Researcher: The target is SirA-like protein from Clostridia: MSQYKLDIRGEINLSDYSNISDYIELIDFNDSFTVVFDKVNDEDINIICSLLQEKNCSIYSKTKDNGKVYLSVIREA

The starting antibody Fv, numbered sequentially along each chain, is: VH: EVQLVESGGGLVQPGGSLRLSCAASGFNFSKYWLDWVRQAPGKGLEWVADVFPLNGRAIYNQRFKGRFTLSVDRSKNTLYLQMNSLRAEDTAVYYCARILIVLDGLAYWGQGTLVTVSS VL: DIQMTQSPSSLSASVGDRVTITCKASQDITEFLAWYQQKPGKAPKLLIYSADELHTGVPSRFSGSGSGTDFTLTISSLQPEDFATYYCQQARSKPYTFGQGTKVEIK

Structure prediction before any mutation:
Amino acid sequence: MSQYKLDIRGEINLSDYSNISDYIELIDFNDSFTVVFDKVNDEDINIICSLLQEKNCSIYSKTKDNGKVYLSVIREA
Amino acid sequence: EVQLVESGGGLVQPGGSLRLSCAASGFNFSKYWLDWVRQAPGKGLEWVADVFPLNGRAIYNQRFKGRFTLSVDRSKNTLYLQMNSLRAEDTAVYYCARILIVLDGLAYWGQGTLVTVSS
Amino acid sequence: DIQMTQSPSSLSASVGDRVTITCKASQDITEFLAWYQQKPGKAPKLLIYSADELHTGVPSRFSGSGSGTDFTLTISSLQPEDFATYYCQQARSKPYTFGQGTKVEIK
């Protein structure tokens, strides 16, 4: 069982989206990982969540803590 | 301020077609899921479809079996719902709505546009 | 599809009453449940998202609780403007689905 964490901070550009997409492809099917947004605006959160869904990832938890947003995500086959 | 304004509703005969429009303003149109939700007179709410305009990914309620198609015009900040092969049970107020953030509720709603399917 | 069942379908209450509406999901939806208020001739208004998060501008007499399959909307002291129909909605997976509604009426 793997514990993956993806930290996203600040403004996000096109190369960041490409890197995030590549990282998701490394997650084993049916494994879970955490996405942490630190000072990321709502619009970029939506884009990244749309990218997760495009890669067949399900978000099963979303929490806020100390100004950060935490997603619990599972990559589905 | 976020605004969503639906238009294009009206009376149409069974088997007919109608295109609804939702003009959006006050937010970055491309970066939020935009939804259609309908409500038959005196009935509850029914989710129809949504789209993420940045990539055009659309998800449909399968109850409508390809009769309804979403499209977006990002240059006009406008969402469309093309409805074909209309039936009496499609009579409803159709609302355009926008999420708050993904997996949150629909925070912003238009006023709705009435579609009546009747002979 | 995930079915959402609300209870009761309607209720009568007086101003100042504590009102509780329940919503049950046919599958585990974790915390991804929203509550809406709708008055006749108006669009729905978001009250609560993520089961217990109060949307901006919504009075604090509204609260939500629950996770998994069983959820509750509570109005701690009913006000005249709270007479409306209330809907729950799961946001866990598409197609999004709504409860059938609960009409809150003046006693």

Modeller: All structures here are computed, and each change in binding is a prediction of how well a variant's interface holds, not a measurement.

Researcher: The first step is heavy-chain Leu100 to Glu, in CDR-H3. The leucine only grazes the target's Asn46. What happens?

Modeller: The mutation is predicted to diminish binding, and no reliable pose emerges. A charge may be poorly tolerated in this mostly nonpolar stretch of the loop. The starting design remains the reference.

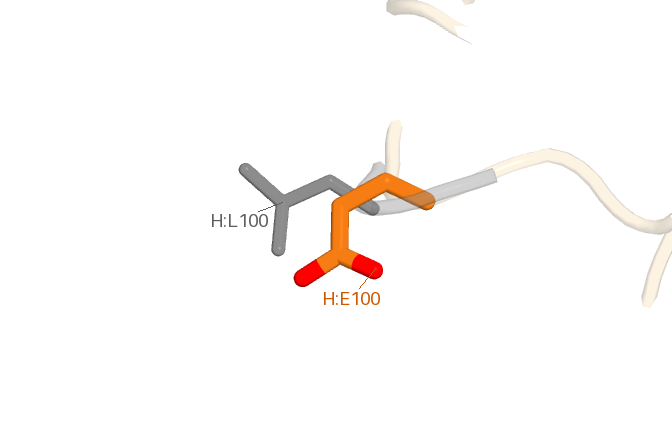
Heavy-chain Leu100 to Glu, with the old side chain gray and the new one orange; target residues, blue in these close-ups, are too distant to appear here. In every panel, a dashed line is a polar contact in that particular model; a bond that most other predictions lack is treated as absent in the text.

Researcher: What about light-chain Phe32 to Leu? That CDR-L1 ring rests against the target's Tyr60, Ser61 and Lys62.

Modeller: It is predicted to boost binding and becomes the reference. Leucine keeps only the Tyr60 contact, but heavy-chain Ile101 and Leu103 now reach the target's Lys62, and light-chain Glu31 hydrogen-bonds to its Ser61. The smaller side chain probably lets its neighbours settle against this strand.

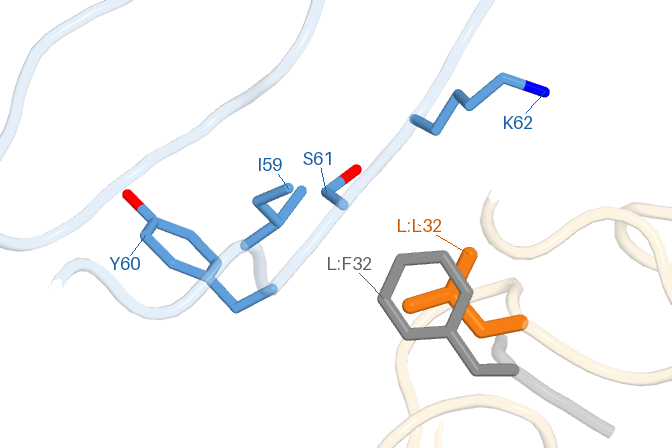
Light-chain Phe32 to Leu beside target residues Ile59 to Lys62.

Researcher: Heavy-chain Asn28, in CDR-H1, just brushes the target's Glu43. How does Asn28 to Gln fare?

Modeller: The longer amide is predicted to diminish binding, so the reference stands. Glutamine packs against Glu43, and heavy-chain Tyr32 gains a hydrogen bond to the same residue, so the contacts don't explain the loss.

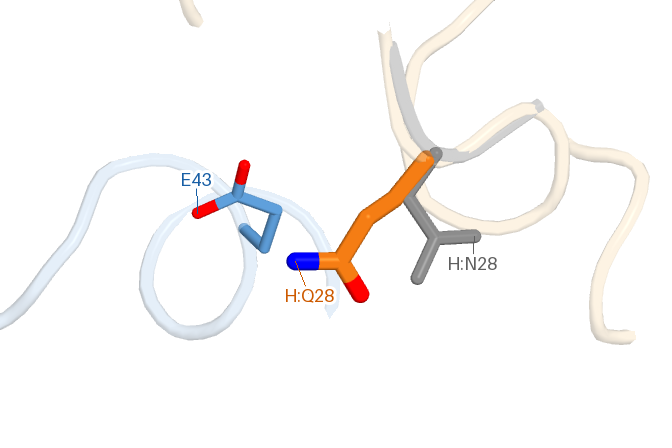
Heavy-chain Asn28 to Gln near the target's Glu43.

Researcher: Take light-chain Arg92 to Tyr, in CDR-L3, where the arginine lies against the target's Tyr60.

Modeller: That is predicted to diminish binding and is dropped. Tyrosine still meets Tyr60, but heavy-chain Asn55 loses its hydrogen bond to the target's Ser50, and light-chain Glu31 its packing on Ser61. The rigid ring may nudge the wider interface out of place.

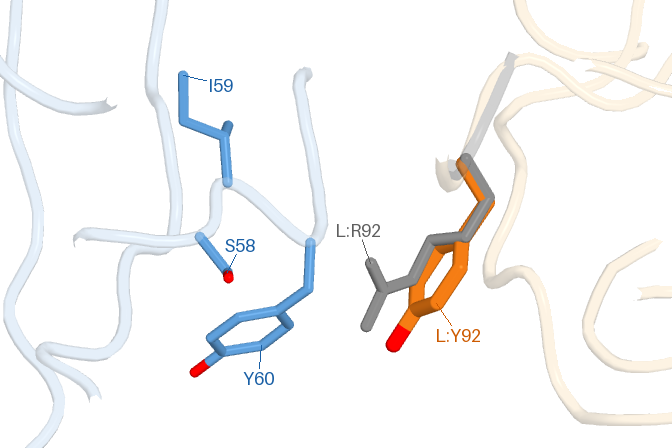
Light-chain Arg92 to Tyr with the target's Ser58, Ile59 and Tyr60.

Researcher: And light-chain Tyr49 to Phe? This framework residue scarcely reaches the target's Lys64.

Modeller: Predicted binding is essentially unchanged, and the reference keeps tyrosine. Phenylalanine makes no lasting contact, which suggests the hydroxyl contributes little.

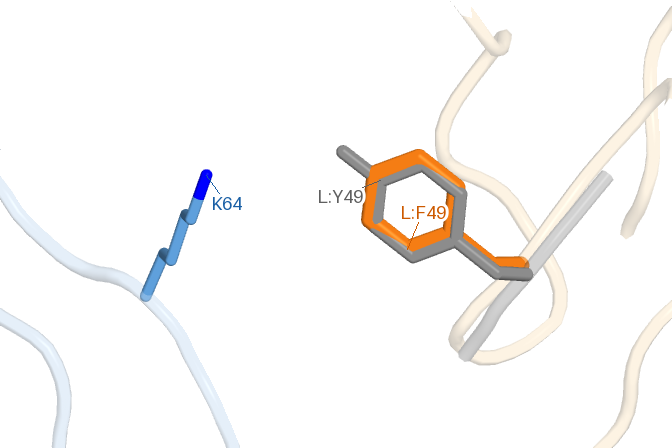
Light-chain Tyr49 to Phe near the target's Lys64.

Researcher: Heavy-chain Asp104, in CDR-H3, forms a salt bridge with the target's Lys62. What does Asp104 to Gln do?

Modeller: It is predicted to diminish binding sharply, leaving no dependable pose. A neutral amide cannot replace the charge pairing, which likely anchors the loop. Aspartate stays.

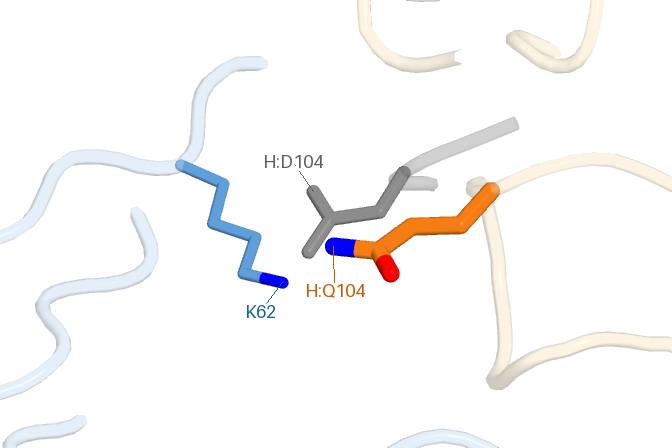
Heavy-chain Asp104 to Gln beside the target's Lys62.

Researcher: This step combines heavy-chain Tyr32 to Ser, Asn55 to Thr and Leu103 to Ser. On the target, Tyr32 packs against Glu43, Asn55 hydrogen-bonds to Ser50 and Glu54, and Leu103 touches Ile59 and Lys62.

Modeller: Together they are predicted to diminish binding severely, and none is kept. The complex has no trustworthy pose. Removing two large packing side chains could account for that, though the blame can't be divided here.

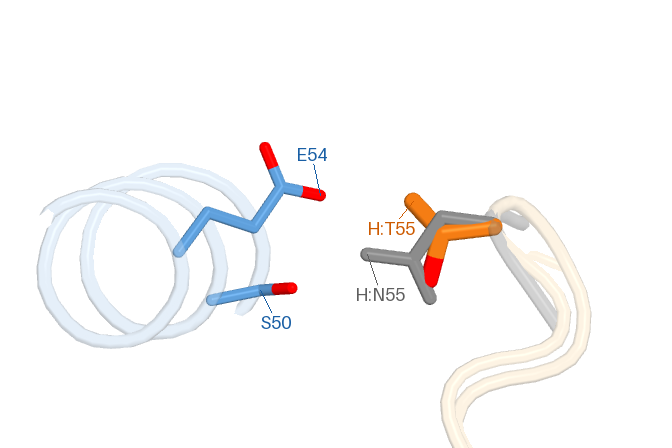
Heavy-chain Asn55 to Thr, overlaid on the reference pose, with the target's Ser50 and Glu54.

Researcher: Consider heavy-chain Leu54 to Phe and Asp104 to Tyr, with light-chain Ser50 to Arg. Leu54 sits against the target's Ile47, Asp104 pairs with its Lys62, and Ser50 skims that lysine.

Modeller: Again the set is predicted to diminish binding greatly, with the pose uncertain, and the reference holds. Losing the aspartate may suffice, as the glutamine variant suggests, and arginine could add repulsion near Lys62.

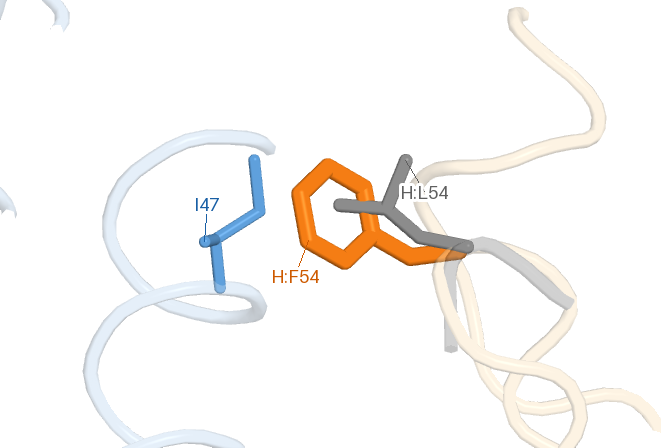
Heavy-chain Leu54 to Phe, overlaid on the reference pose, with the target's Ile47.

Researcher: What of heavy-chain Phe52 to Trp and Arg57 to Lys, plus light-chain Tyr49 to Val? Phe52, in CDR-H2, covers the target's Asn46, Ile47 and Ser50. Arg57 lightly touches its Gln53, and Tyr49 its Lys64.

Modeller: This trio is predicted to diminish binding steeply and is set aside. Tryptophan keeps the packing and hydrogen-bonds to the target's Ser50, while the lysine and valine make no stable contact. Heavy-chain Lys31 gains a salt bridge to the target's Glu43, but heavy-chain Leu54 leaves Ile47 and Asn55 lets go of Ser50. The larger ring may crowd its loop, though no mutation is isolated.

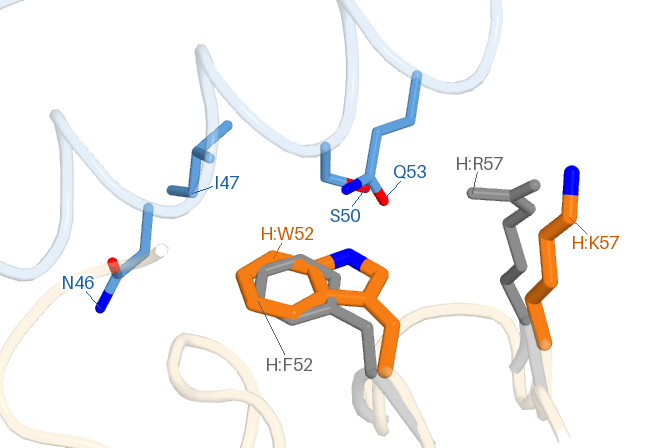
Heavy-chain Phe52 to Trp and Arg57 to Lys with the target's Asn46, Ile47, Ser50 and Gln53.

Researcher: Heavy-chain Trp33, in CDR-H1, makes only glancing contact with the target's Gln53. How about Trp33 to Tyr?

Modeller: Tyrosine is predicted to boost binding, giving a new reference. It packs against the target's Ser50 and hydrogen-bonds to Gln53, although heavy-chain Asn55 loses its bond to Ser50. A slimmer ring with a polar tip seems to suit this polar part of the helix.

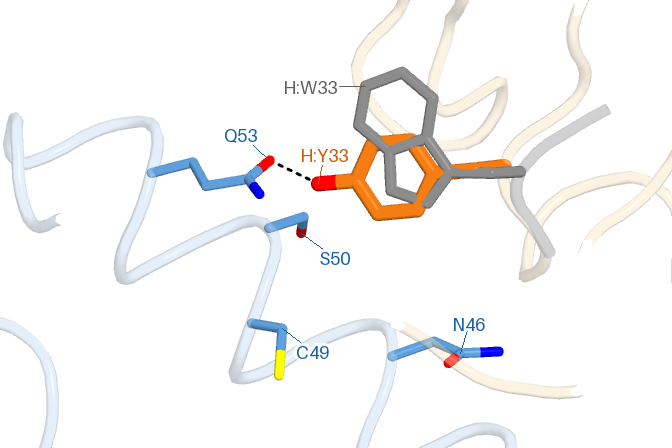
Heavy-chain Trp33 to Tyr facing the target's Asn46, Cys49, Ser50 and Gln53.

Researcher: Now heavy-chain Val102 to Ser, in CDR-H3. Valine packs on the target's Cys49, with backbone hydrogen bonds to Asn46 and Lys62.

Modeller: The swap is predicted to diminish binding heavily, and no pose is convincing. In this setting, valine's branched, nonpolar side chain may steady the loop for those bonds. The reference is unchanged.

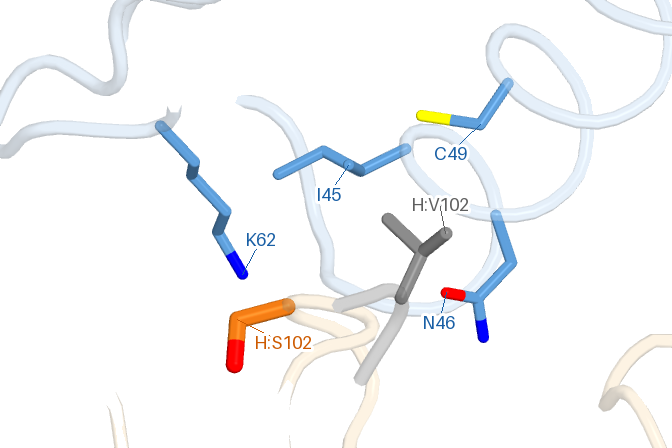
Heavy-chain Val102 to Ser, overlaid on the reference pose, with the target's Ile45, Asn46, Cys49 and Lys62.

Researcher: What does heavy-chain Tyr32 to Ser do alone? The ring lies against the target's Glu43.

Modeller: Even alone it is predicted to diminish binding drastically, so tyrosine stays. Serine hardly reaches Glu43, and the pose shifts. Heavy-chain Lys31 loses its Glu43 packing and its backbone bond to the target's Asn46, while heavy-chain Tyr33 trades its hydrogen bond to Gln53 for one to Glu54. The ring apparently keeps CDR-H1 aligned on the helix.

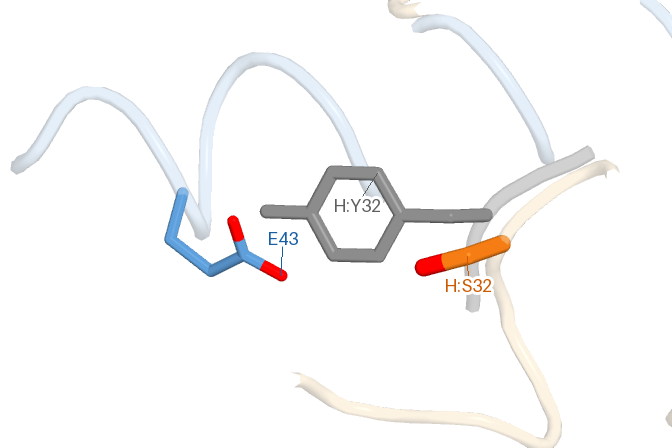
Heavy-chain Tyr32 to Ser near the target's Glu43, with the old binder overlaid on the new pose.

Researcher: And heavy-chain Ile99 to Ala, a CDR-H3 position that grazes the target's Asn46?

Modeller: Predicted binding holds about level, and the reference stays. Alanine makes no persistent contact. Heavy-chain Ile101 picks up the target's Ile45 while heavy-chain Val102 loses its backbone bond to Lys62, perhaps an even trade.

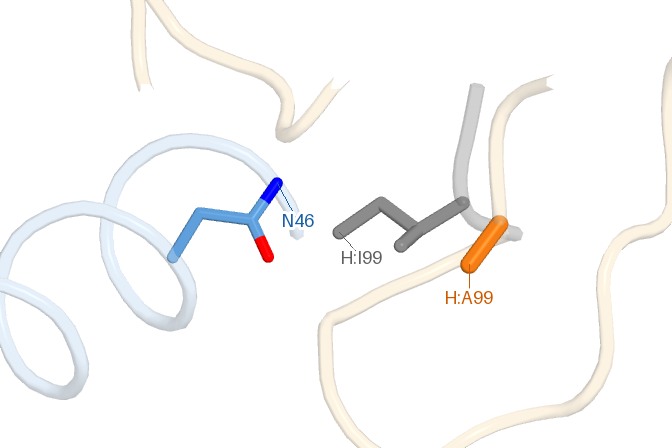
Heavy-chain Ile99 to Ala near the target's Asn46.

Researcher: Back at heavy-chain Asn28, still just brushing the target's Glu43, what about Asn28 to His?

Modeller: No real change in binding is predicted, so it isn't adopted. Histidine packs against Glu43 and hydrogen-bonds to it. As with glutamine, extra contact here brings no benefit.

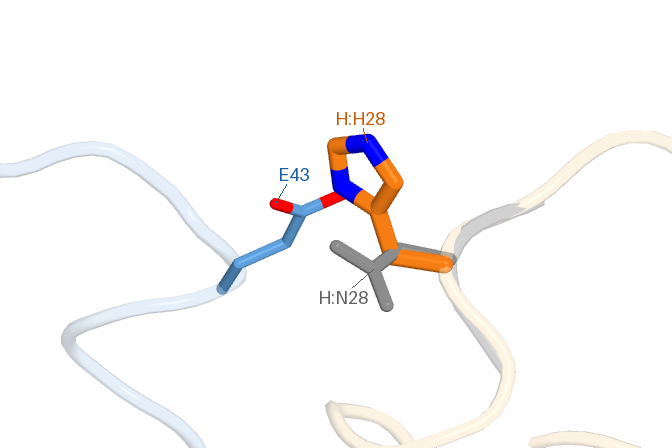
Heavy-chain Asn28 to His beside the target's Glu43.

Researcher: Take heavy-chain Phe52 to Ile and Leu103 to Ala, with light-chain Thr30 to Val. On the target, Phe52 covers Asn46, Ile47 and Ser50, and Leu103 meets Ile59 and Lys62. Thr30 touches Ser61 and hydrogen-bonds to the Tyr60 backbone.

Modeller: The combination is predicted to diminish binding substantially and is discarded. No pose can be trusted. Two packing groups shrink and a hydroxyl disappears, and any of these could be responsible.

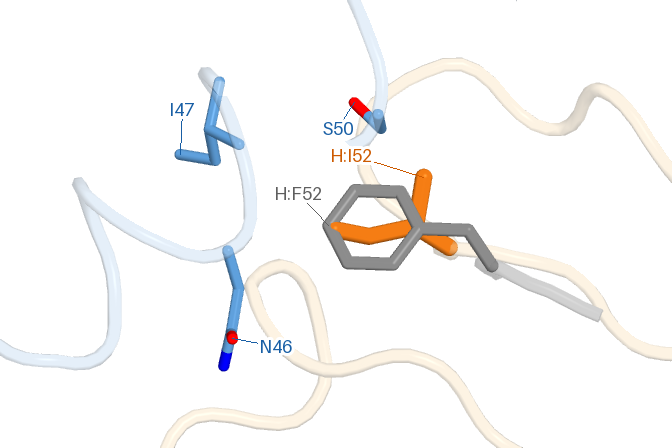
Heavy-chain Phe52 to Ile with the target's Asn46, Ile47 and Ser50.

Researcher: How about heavy-chain Tyr33 to Phe, with light-chain Glu31 to Asp and Lys94 to Arg? Tyr33 packs on the target's Ser50 and bonds to Gln53. Glu31 hydrogen-bonds to its Ser61 and Lys62 backbone, and Lys94 skims Gln53.

Modeller: These are predicted to diminish binding by a wide margin, so the reference stands. Phenylalanine keeps the Ser50 packing but cannot bond to Gln53, the shorter aspartate only brushes the strand, and arginine remains marginal. The lost hydrogen bonds are the likely cause, in unknown shares.

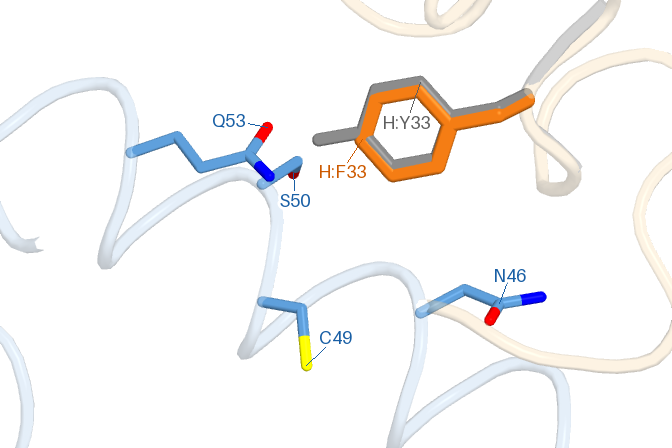
Heavy-chain Tyr33 to Phe with the target's Asn46, Cys49, Ser50 and Gln53.

Researcher: Suppose heavy-chain Val102 to Ser comes with light-chain Glu31 to Asn and Ala91 to Leu. Val102 and Glu31 hold the contacts already described, and Ala91, in CDR-L3, has no regular contact.

Modeller: This set is predicted to boost binding and becomes the reference. Serine retains both backbone bonds and the packing on the target's Cys49, and adds a hydrogen bond to Asn46. Asparagine keeps only the bond to the target's Lys62 backbone, and leucine stays off the target. Light-chain Arg92 and Lys94 now hydrogen-bond to the target's Ser58 and Gln53, respectively, and heavy-chain Ile101 reaches its Ile45. Since serine alone fared so poorly, the light-chain mutations seem to change its setting, perhaps with leucine supporting CDR-H3.

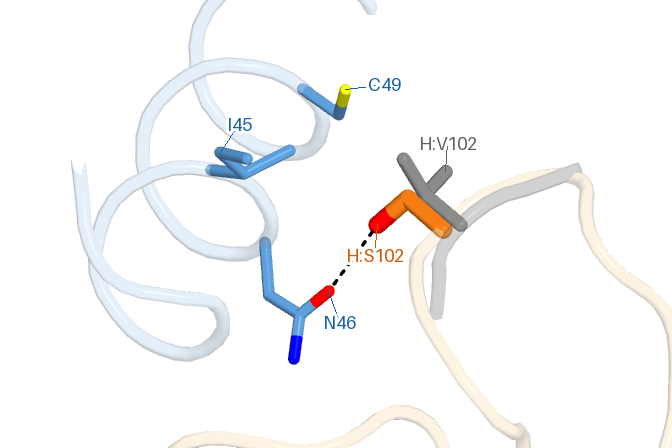
Heavy-chain Val102 to Ser with the target's Ile45, Asn46 and Cys49.

Researcher: Which design is best overall?

Modeller: That one, which is predicted to bind far better than the start, with a confidently modelled interface. It carries heavy-chain Tyr33 and Ser102 and light-chain Asn31, Leu32 and Leu91.

Its sequence is: VH: EVQLVESGGGLVQPGGSLRLSCAASGFNFSKYYLDWVRQAPGKGLEWVADVFPLNGRAIYNQRFKGRFTLSVDRSKNTLYLQMNSLRAEDTAVYYCARILISLDGLAYWGQGTLVTVSS VL: DIQMTQSPSSLSASVGDRVTITCKASQDITNLLAWYQQKPGKAPKLLIYSADELHTGVPSRFSGSGSGTDFTLTISSLQPEDFATYYCQQLRSKPYTFGQGTKVEIK

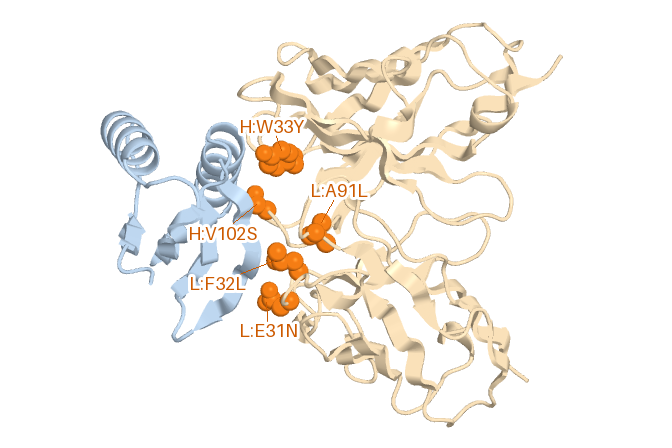
The final complex, with the target pale blue, the binder pale orange and the changed side chains as orange spheres.

Researcher: So what does this target want from a binder?

Modeller: The predictions favor gripping both its helix and its strand. On the helix, they favor heavy-chain Tyr32 against the target's Glu43 and a hydrogen-bonding ring at heavy-chain 33 for Gln53. Heavy-chain Phe52 and Leu54 cover the target's Ile47, though they were only changed in combinations.

On the strand, they favor an acidic heavy-chain Asp104 for the target's Lys62 and leucine over phenylalanine at light-chain 32, by Tyr60. The best design also keeps nonpolar heavy-chain Leu103 on the target's Ile59, polar light-chain 30 and 31 along its backbone, and light-chain Arg92 on Tyr60. Heavy-chain 102 bridges helix and strand through its backbone, with serine favored only alongside the light-chain mutations.

The predictions argue against neutralizing heavy-chain Asp104, shrinking heavy-chain Tyr32 or putting an acid at heavy-chain 100, and they show no reward for extra contacts at heavy-chain 28.